User: How can a nanobody grip a surface where acidic side chains, which are costly to take out of water, lie beside nonpolar patches and exposed backbone? The target is an (S)-ureidoglycine aminohydrolase cupin domain-containing protein from Alphaproteobacteria.

Target: MDALYFYDVTKLGTPEPGAPVPDRVVEGAPTNKTWEIEVTPDGSVSTGIWEVQGGAWRVVKETWEFCTIIEGESELIEDGKEPRRITVGDSFIMRPGHSYIWRVITPTKKIYVIREDV

Starting nanobody: QLQLVESGGGLVQAGGSLRLSCTASGFTRYMGWFRQGPGKEREFVASISRNGRSTYYADSVKGRFTISRDNAKNTLYLQMNSLKSEDTAVYYCATGSNSDSLTVDEEYYDYWGKGTRVTVSS

Backbone model:
Amino acid sequence: MDALYFYDVTKLGTPEPGAPVPDRVVEGAPTNKTWEIEVTPDGSVSTGIWEVQGGAWRVVKETWEFCTIIEGESELIEDGKEPRRITVGDSFIMRPGHSYIWRVITPTKKIYVIREDV
Amino acid sequence: QLQLVESGGGLVQAGGSLRLSCTASGFTRYMGWFRQGPGKEREFVASISRNGRSTYYADSVKGRFTISRDNAKNTLYLQMNSLKSEDTAVYYCATGSNSDSLTVDEEYYDYWGKGTRVTVSS
């Protein structure tokens, strides 16, 4: 295994498709794709690239996640707050135990690091 | 390669209960149960997130079935109560790789068990 791995969005393989359950869909028919690049042997930490399009849904966050937006635009909407726009270059943390709406403006892609409960 | 093995199926009278188990050979994220009745297409039954806090049920089983999991044992459960003849089916355990998805569509589940048969008699 090389000491360094450099992400290259032009060399991604076949993604895993996904979509939220119907009860969490707020608008449209959002779908996503995940390119998992690396995961620790026990599955507790994973990193890869994720893309979403086609609507809005309620995120119910059960994991800790750091991510950076690398393509497109979306909004994050916490209950009772004004929408927060996220675009290329924005980085943020999604903490477990919270929920909010992710609304897609244009197809949005992120590099993520997720910590699962093991 | 990740393997899923269901158990706990059998013959039960209508109104009775059964508990299905599914043991995974490795790490799993969201998991679900599907079933296929005689002459029918496979249909979604229930799904559960990795930490067990999010669940989703098909309308036909809501209130009667409970999905749960024990990550220390890599095991998924389906407690089936108030069974009806319409619940007769082969029940399949499944999992997918996307950590943020709970989905009803079988195309989003990558790994499947071979199923366990449940027959509900009157």

Expert: It has to suit both the charges and the shape, and we can compare mutants with the current lead to see how. All structures and binding effects here come from prediction, not laboratory measurement. Numbering runs sequentially along each chain, without an antibody scheme.

User: What does binder substitution S54→R do?

Expert: S54, in CDR2, hydrogen-bonds to target R24 and E62. Arginine is predicted to weaken binding. No reliable bound arrangement emerges, so crowding or repulsion by R24 is only a guess.

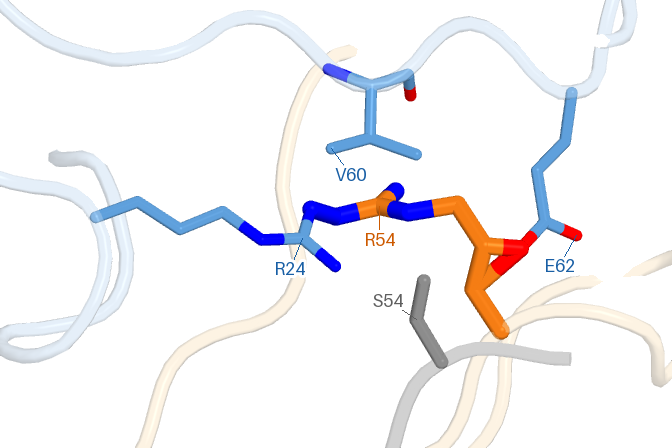
S54→R near target R24 and E62, with the old side chain gray, the new one orange and target residues blue. These views use one predicted model apiece and draw its polar contacts as dashes; the discussion ignores those that don't recur across predictions.

User: And R29→E, in CDR1?

Expert: R29 forms salt bridges with target E36 and E116. The reversal is expected to hurt. The mutant cannot be placed with confidence, but an acid would plausibly repel those glutamates.

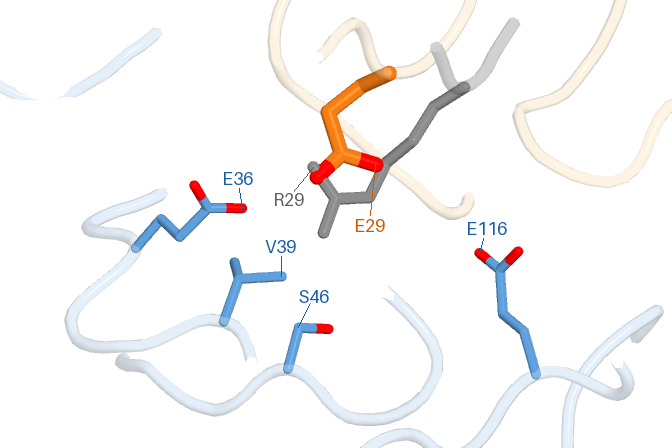
R29→E beside target E36 and E116.

User: What about L102→T, in CDR3?

Expert: L102 rests against target V21, and their backbones hydrogen-bond. The substitution is predicted to be neutral and is not kept. Threonine loses the packing but preserves the backbone bond, which may matter more.

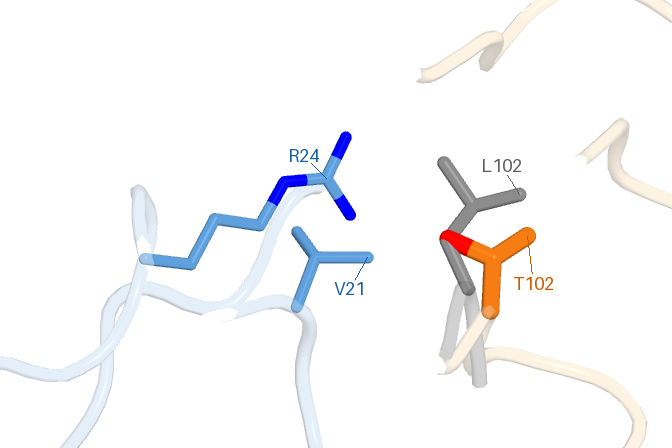
L102→T with target V21 and R24.

User: How does S49→K fare?

Expert: S49 hydrogen-bonds to target E62. Predicted binding is weaker with lysine. There is no dependable structure to inspect, though lysine may be too long here despite its complementary charge.

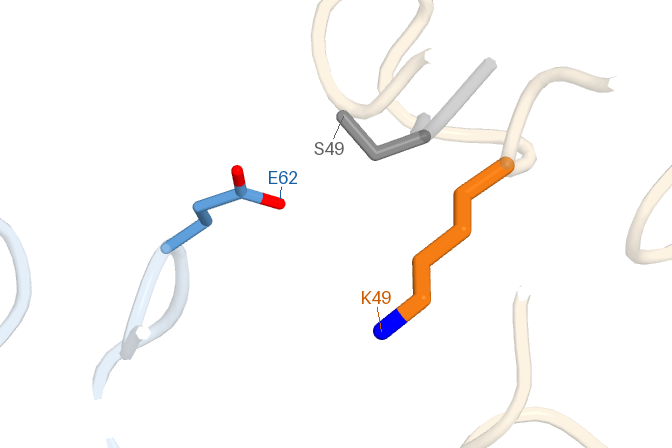
S49→K next to target E62.

User: What happens with S99→I?

Expert: S99 only grazes target I114 and E116. Isoleucine is expected to help, and this mutant becomes the current lead. The new side chain nestles against target T34, W50, Y112 and I114, probably burying nonpolar surface that serine leaves uncovered. Binder N98 also gains a hydrogen bond to the target's E16 backbone.

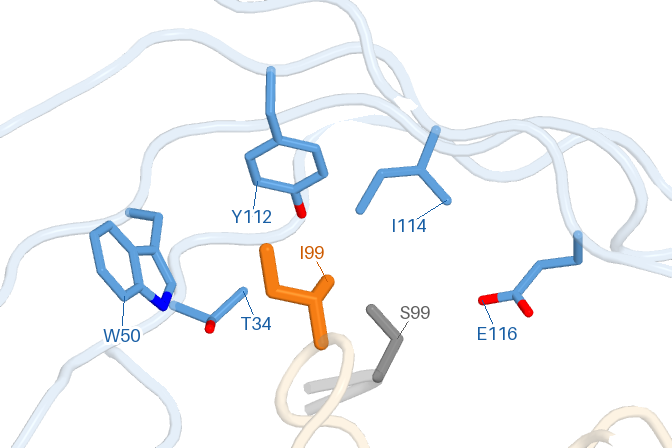
S99→I among target T34, W50, Y112 and I114.

User: And nearby, S97→N?

Expert: S97 makes scant contact with target E16 and E36. The mutant is superior by the score and is carried forward. Asparagine lies against E16, while binder N98 gains a hydrogen bond to the target's P17 backbone and binder D100 no longer sits close to target E65. Added reach without added charge may settle the loop.

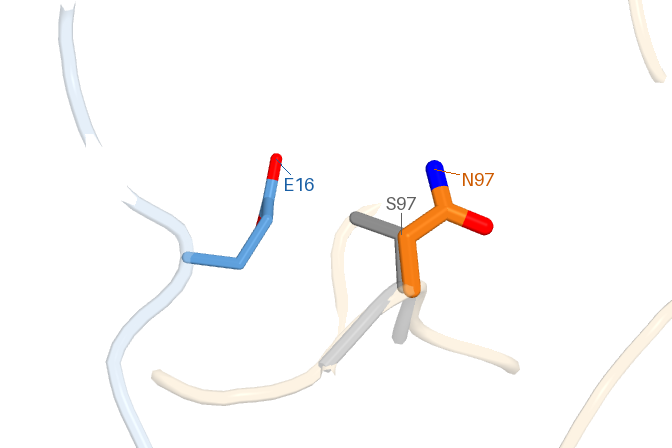
S97→N beside target E16.

User: What about N51→S together with N98→A?

Expert: N51 touches and hydrogen-bonds to target E62. N98 hydrogen-bonds to target N32, T34 and the backbone of E16 and P17. Predicted binding is much stronger, and both substitutions join the current lead.

S51 keeps the E62 contacts, while A98 simply rests on E16. Binder F27 now meets target V39, binder Y30 bonds to the P17 backbone, and binder R50 forms a salt bridge with target D117. Smaller side chains may let the whole nanobody seat better, though this pair cannot assign the credit.

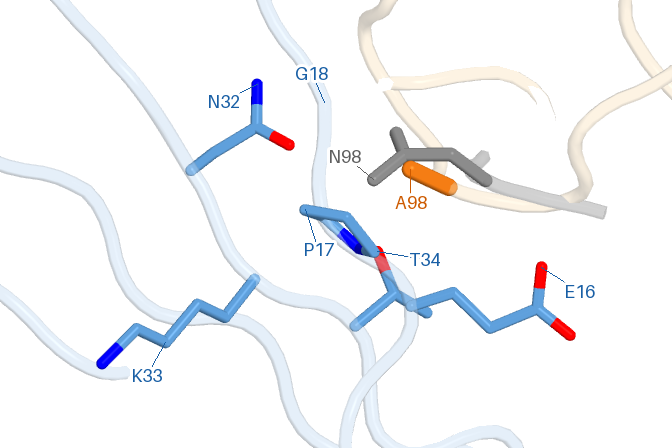
N98→A with target E16, P17, N32 and T34.

User: What does Y108→L do?

Expert: Y108 lies across target P17, G18 and A19. Leucine is expected to make little difference, so tyrosine stays. The mutant still covers P17 and G18, suggesting that the A19 contact is dispensable.

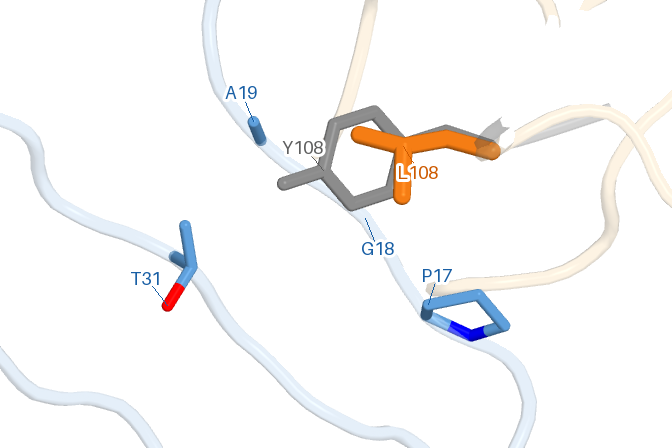
Y108→L over target P17, G18 and A19.

User: And S54→T with N97→D?

Expert: S54 bonds to target R24 and E62, while N97 now just brushes target E16, T34 and E36. The pair is predicted to be strongly deleterious. T54 retains the hydrogen bonds, but D97 puts a negative charge against E16, and the links from binder F27, Y30 and R50 to target E116, P17 and D117 disappear. Repulsion is a likely cause, although threonine could contribute.

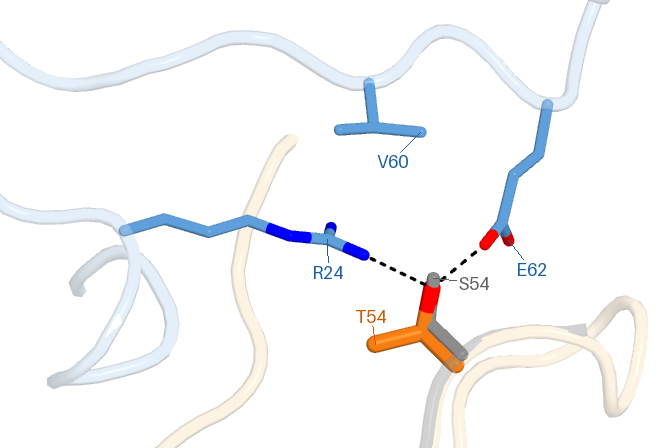
S54→T near target R24 and E62.

User: How about S47→F, in the framework?

Expert: S47 hardly reaches target V21. Predicted binding is about the same, and the current lead stands. Phenylalanine contacts V21, but binder Y56 loses that contact and binder Y30 and S54 give up backbone-mediated bonds, so gains and losses may cancel.

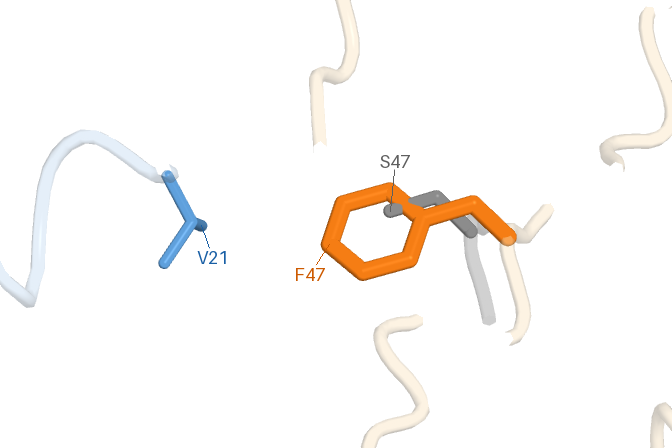
S47→F beside target V21.

User: What of Y108→F?

Expert: The tyrosine covers target P17, G18 and A19. Removing its hydroxyl is predicted to be neutral, and the change is not adopted. Phenylalanine covers the same stretch, so, as with leucine, nonpolar contact seems sufficient.

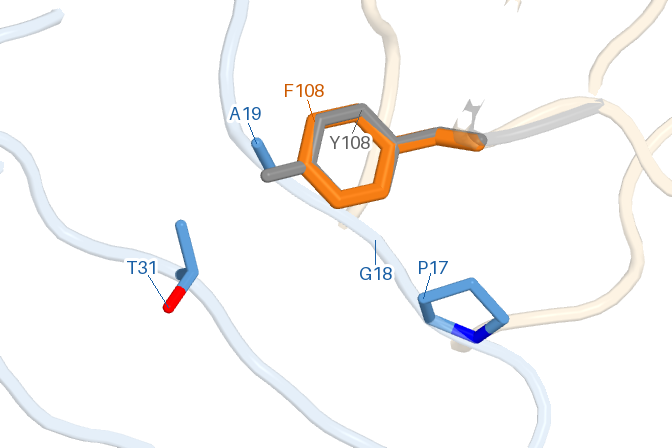
Y108→F over target P17, G18 and A19.

User: And A98→L plus Y111→K?

Expert: A98 sits against target E16, which Y111 only skims. This mutant is far inferior by the score. L98 presses on target E16 and P17, and K111 finds no stable partner. Binder D100 gains contacts, but those from binder F27, Y30 and R50 to target V39, P17 and D117 vanish. Bulk at 98 may unseat the nanobody, though lysine's share is unresolved.

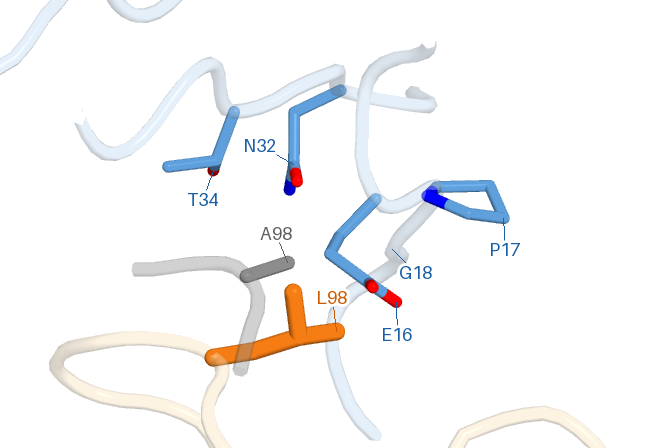
A98→L with target E16, P17, N32 and T34.

User: What does D110→P do?

Expert: D110 holds its negative charge near target E16. Proline is predicted to strengthen binding and enters the current lead. It has little contact with E16 itself, but binder Y111 now hydrogen-bonds to that glutamate. Relief of repulsion is the likely reason, perhaps aided by a stiffer loop.

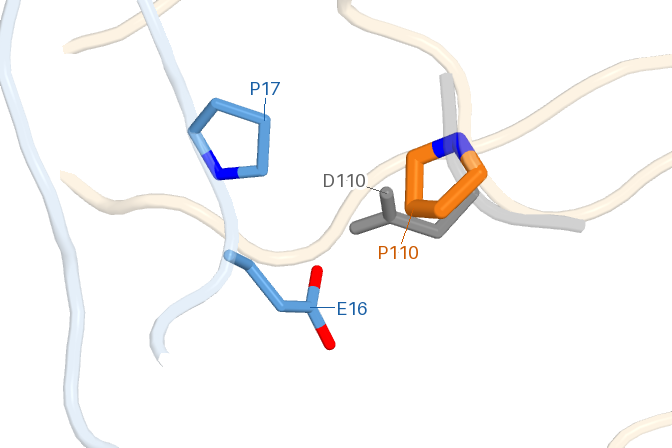
D110→P near target E16 and P17.

User: What about going back with A98→N?

Expert: A98 now sits lightly beside target E16, P17, G18, N32 and T34. The reversion is expected to hurt. Asparagine hydrogen-bonds to E16, N32 and T34, yet binder I99, S101 and L102 lose contacts with target T34, G18 and A19, respectively. This isolates a preference for alanine, apparently because a larger residue gains contacts at its neighbors' expense.

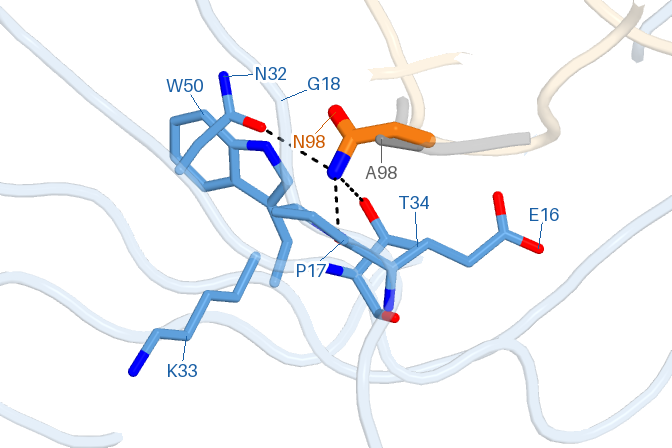
A98→N among target E16, P17, G18, N32 and T34.

User: How does S54→D with N97→H fare?

Expert: S54 links target R24 and E62, and the N97 backbone bonds to target E16. Together the substitutions are predicted to be deleterious. D54 forms a salt bridge with R24 but approaches the like-charged E62, while H97 adds packing and a hydrogen bond with E16. Repulsion or histidine's bulk might outweigh these gains, but the contacts do not settle it.

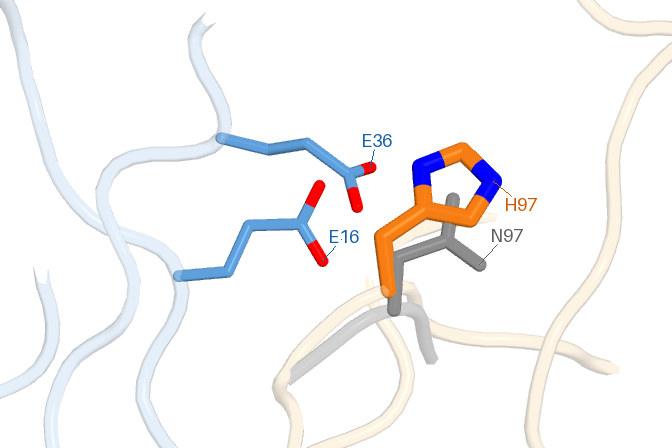
N97→H beside target E16 and E36.

User: And R50→T?

Expert: R50 pairs its charge with target D117. Predicted binding is weaker with threonine, which leans on target E116 instead. Binder R53 takes over the D117 salt bridge, but binder F27 and S51 lose packing with target E116 and E62, suggesting an imperfect replacement.

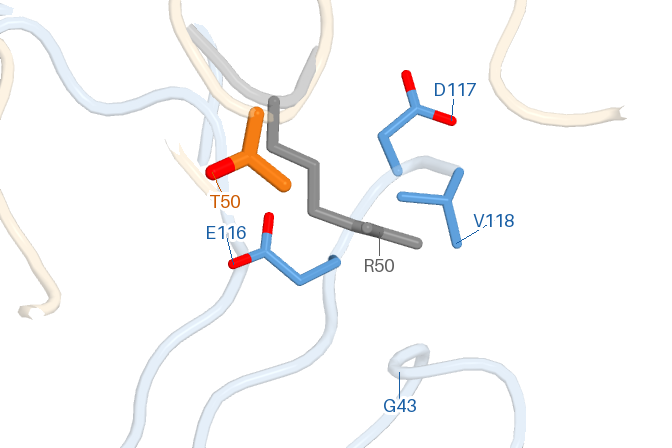
R50→T near target E116 and D117.

User: What about N97→E?

Expert: N97 bonds through its backbone to target E16. The glutamate mutant is inferior by the score. It touches E16 without that bond and brings its charge near target E36. Repulsion would fit both this result and the earlier pair containing aspartate.

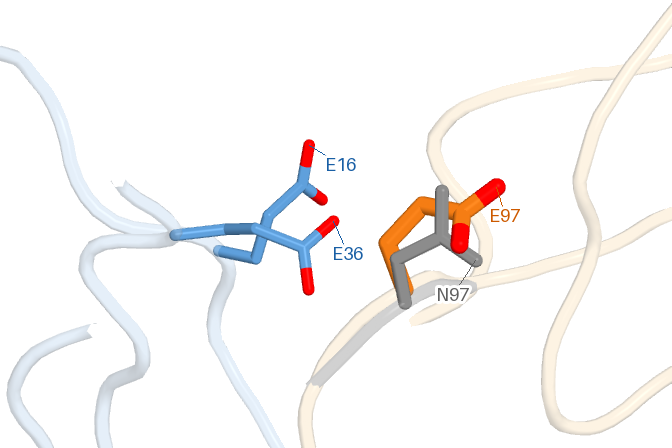
N97→E with target E16 and E36.

User: Which design ranks highest, and what does this target want?

Expert: The best carries N51→S, S97→N, N98→A, S99→I and D110→P. Its predicted binding is much stronger than the starting design's, and its interface is modelled with confidence.

Final nanobody: QLQLVESGGGLVQAGGSLRLSCTASGFTRYMGWFRQGPGKEREFVASISRSGRSTYYADSVKGRFTISRDNAKNTLYLQMNSLKSEDTAVYYCATGNAIDSLTVDEEYYPYWGKGTRVTVSS

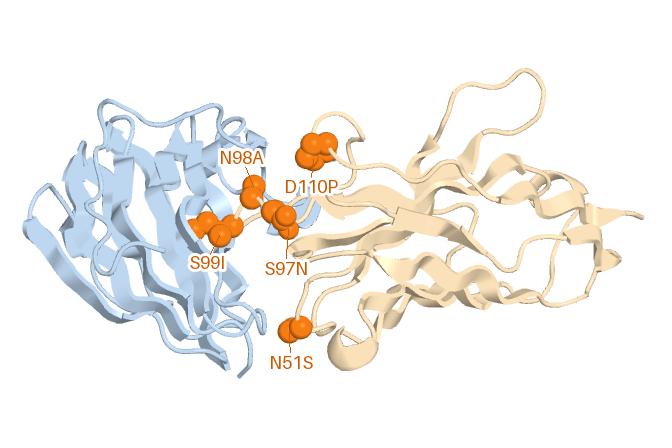
The final complex, with the target pale blue, the binder pale orange and side chains that differ from the start as orange spheres.

The predictions favor a hydrophobic binder I99 on the target patch of T34, W50, Y112 and I114, preceded by a neutral N97 and a small A98. They favor arginines at binder 29 and 50, facing target E36, E116 and D117, and small polar residues at binder 49, 51 and 54 around target E62. Binder 102 appears to work mainly through its backbone, while 108 accepts tyrosine, phenylalanine or leucine.

They disfavor acids near target E16, E36 and E116, long basic side chains at binder 49 and 54, and extra bulk at binder 98, even when it brings more hydrogen bonds.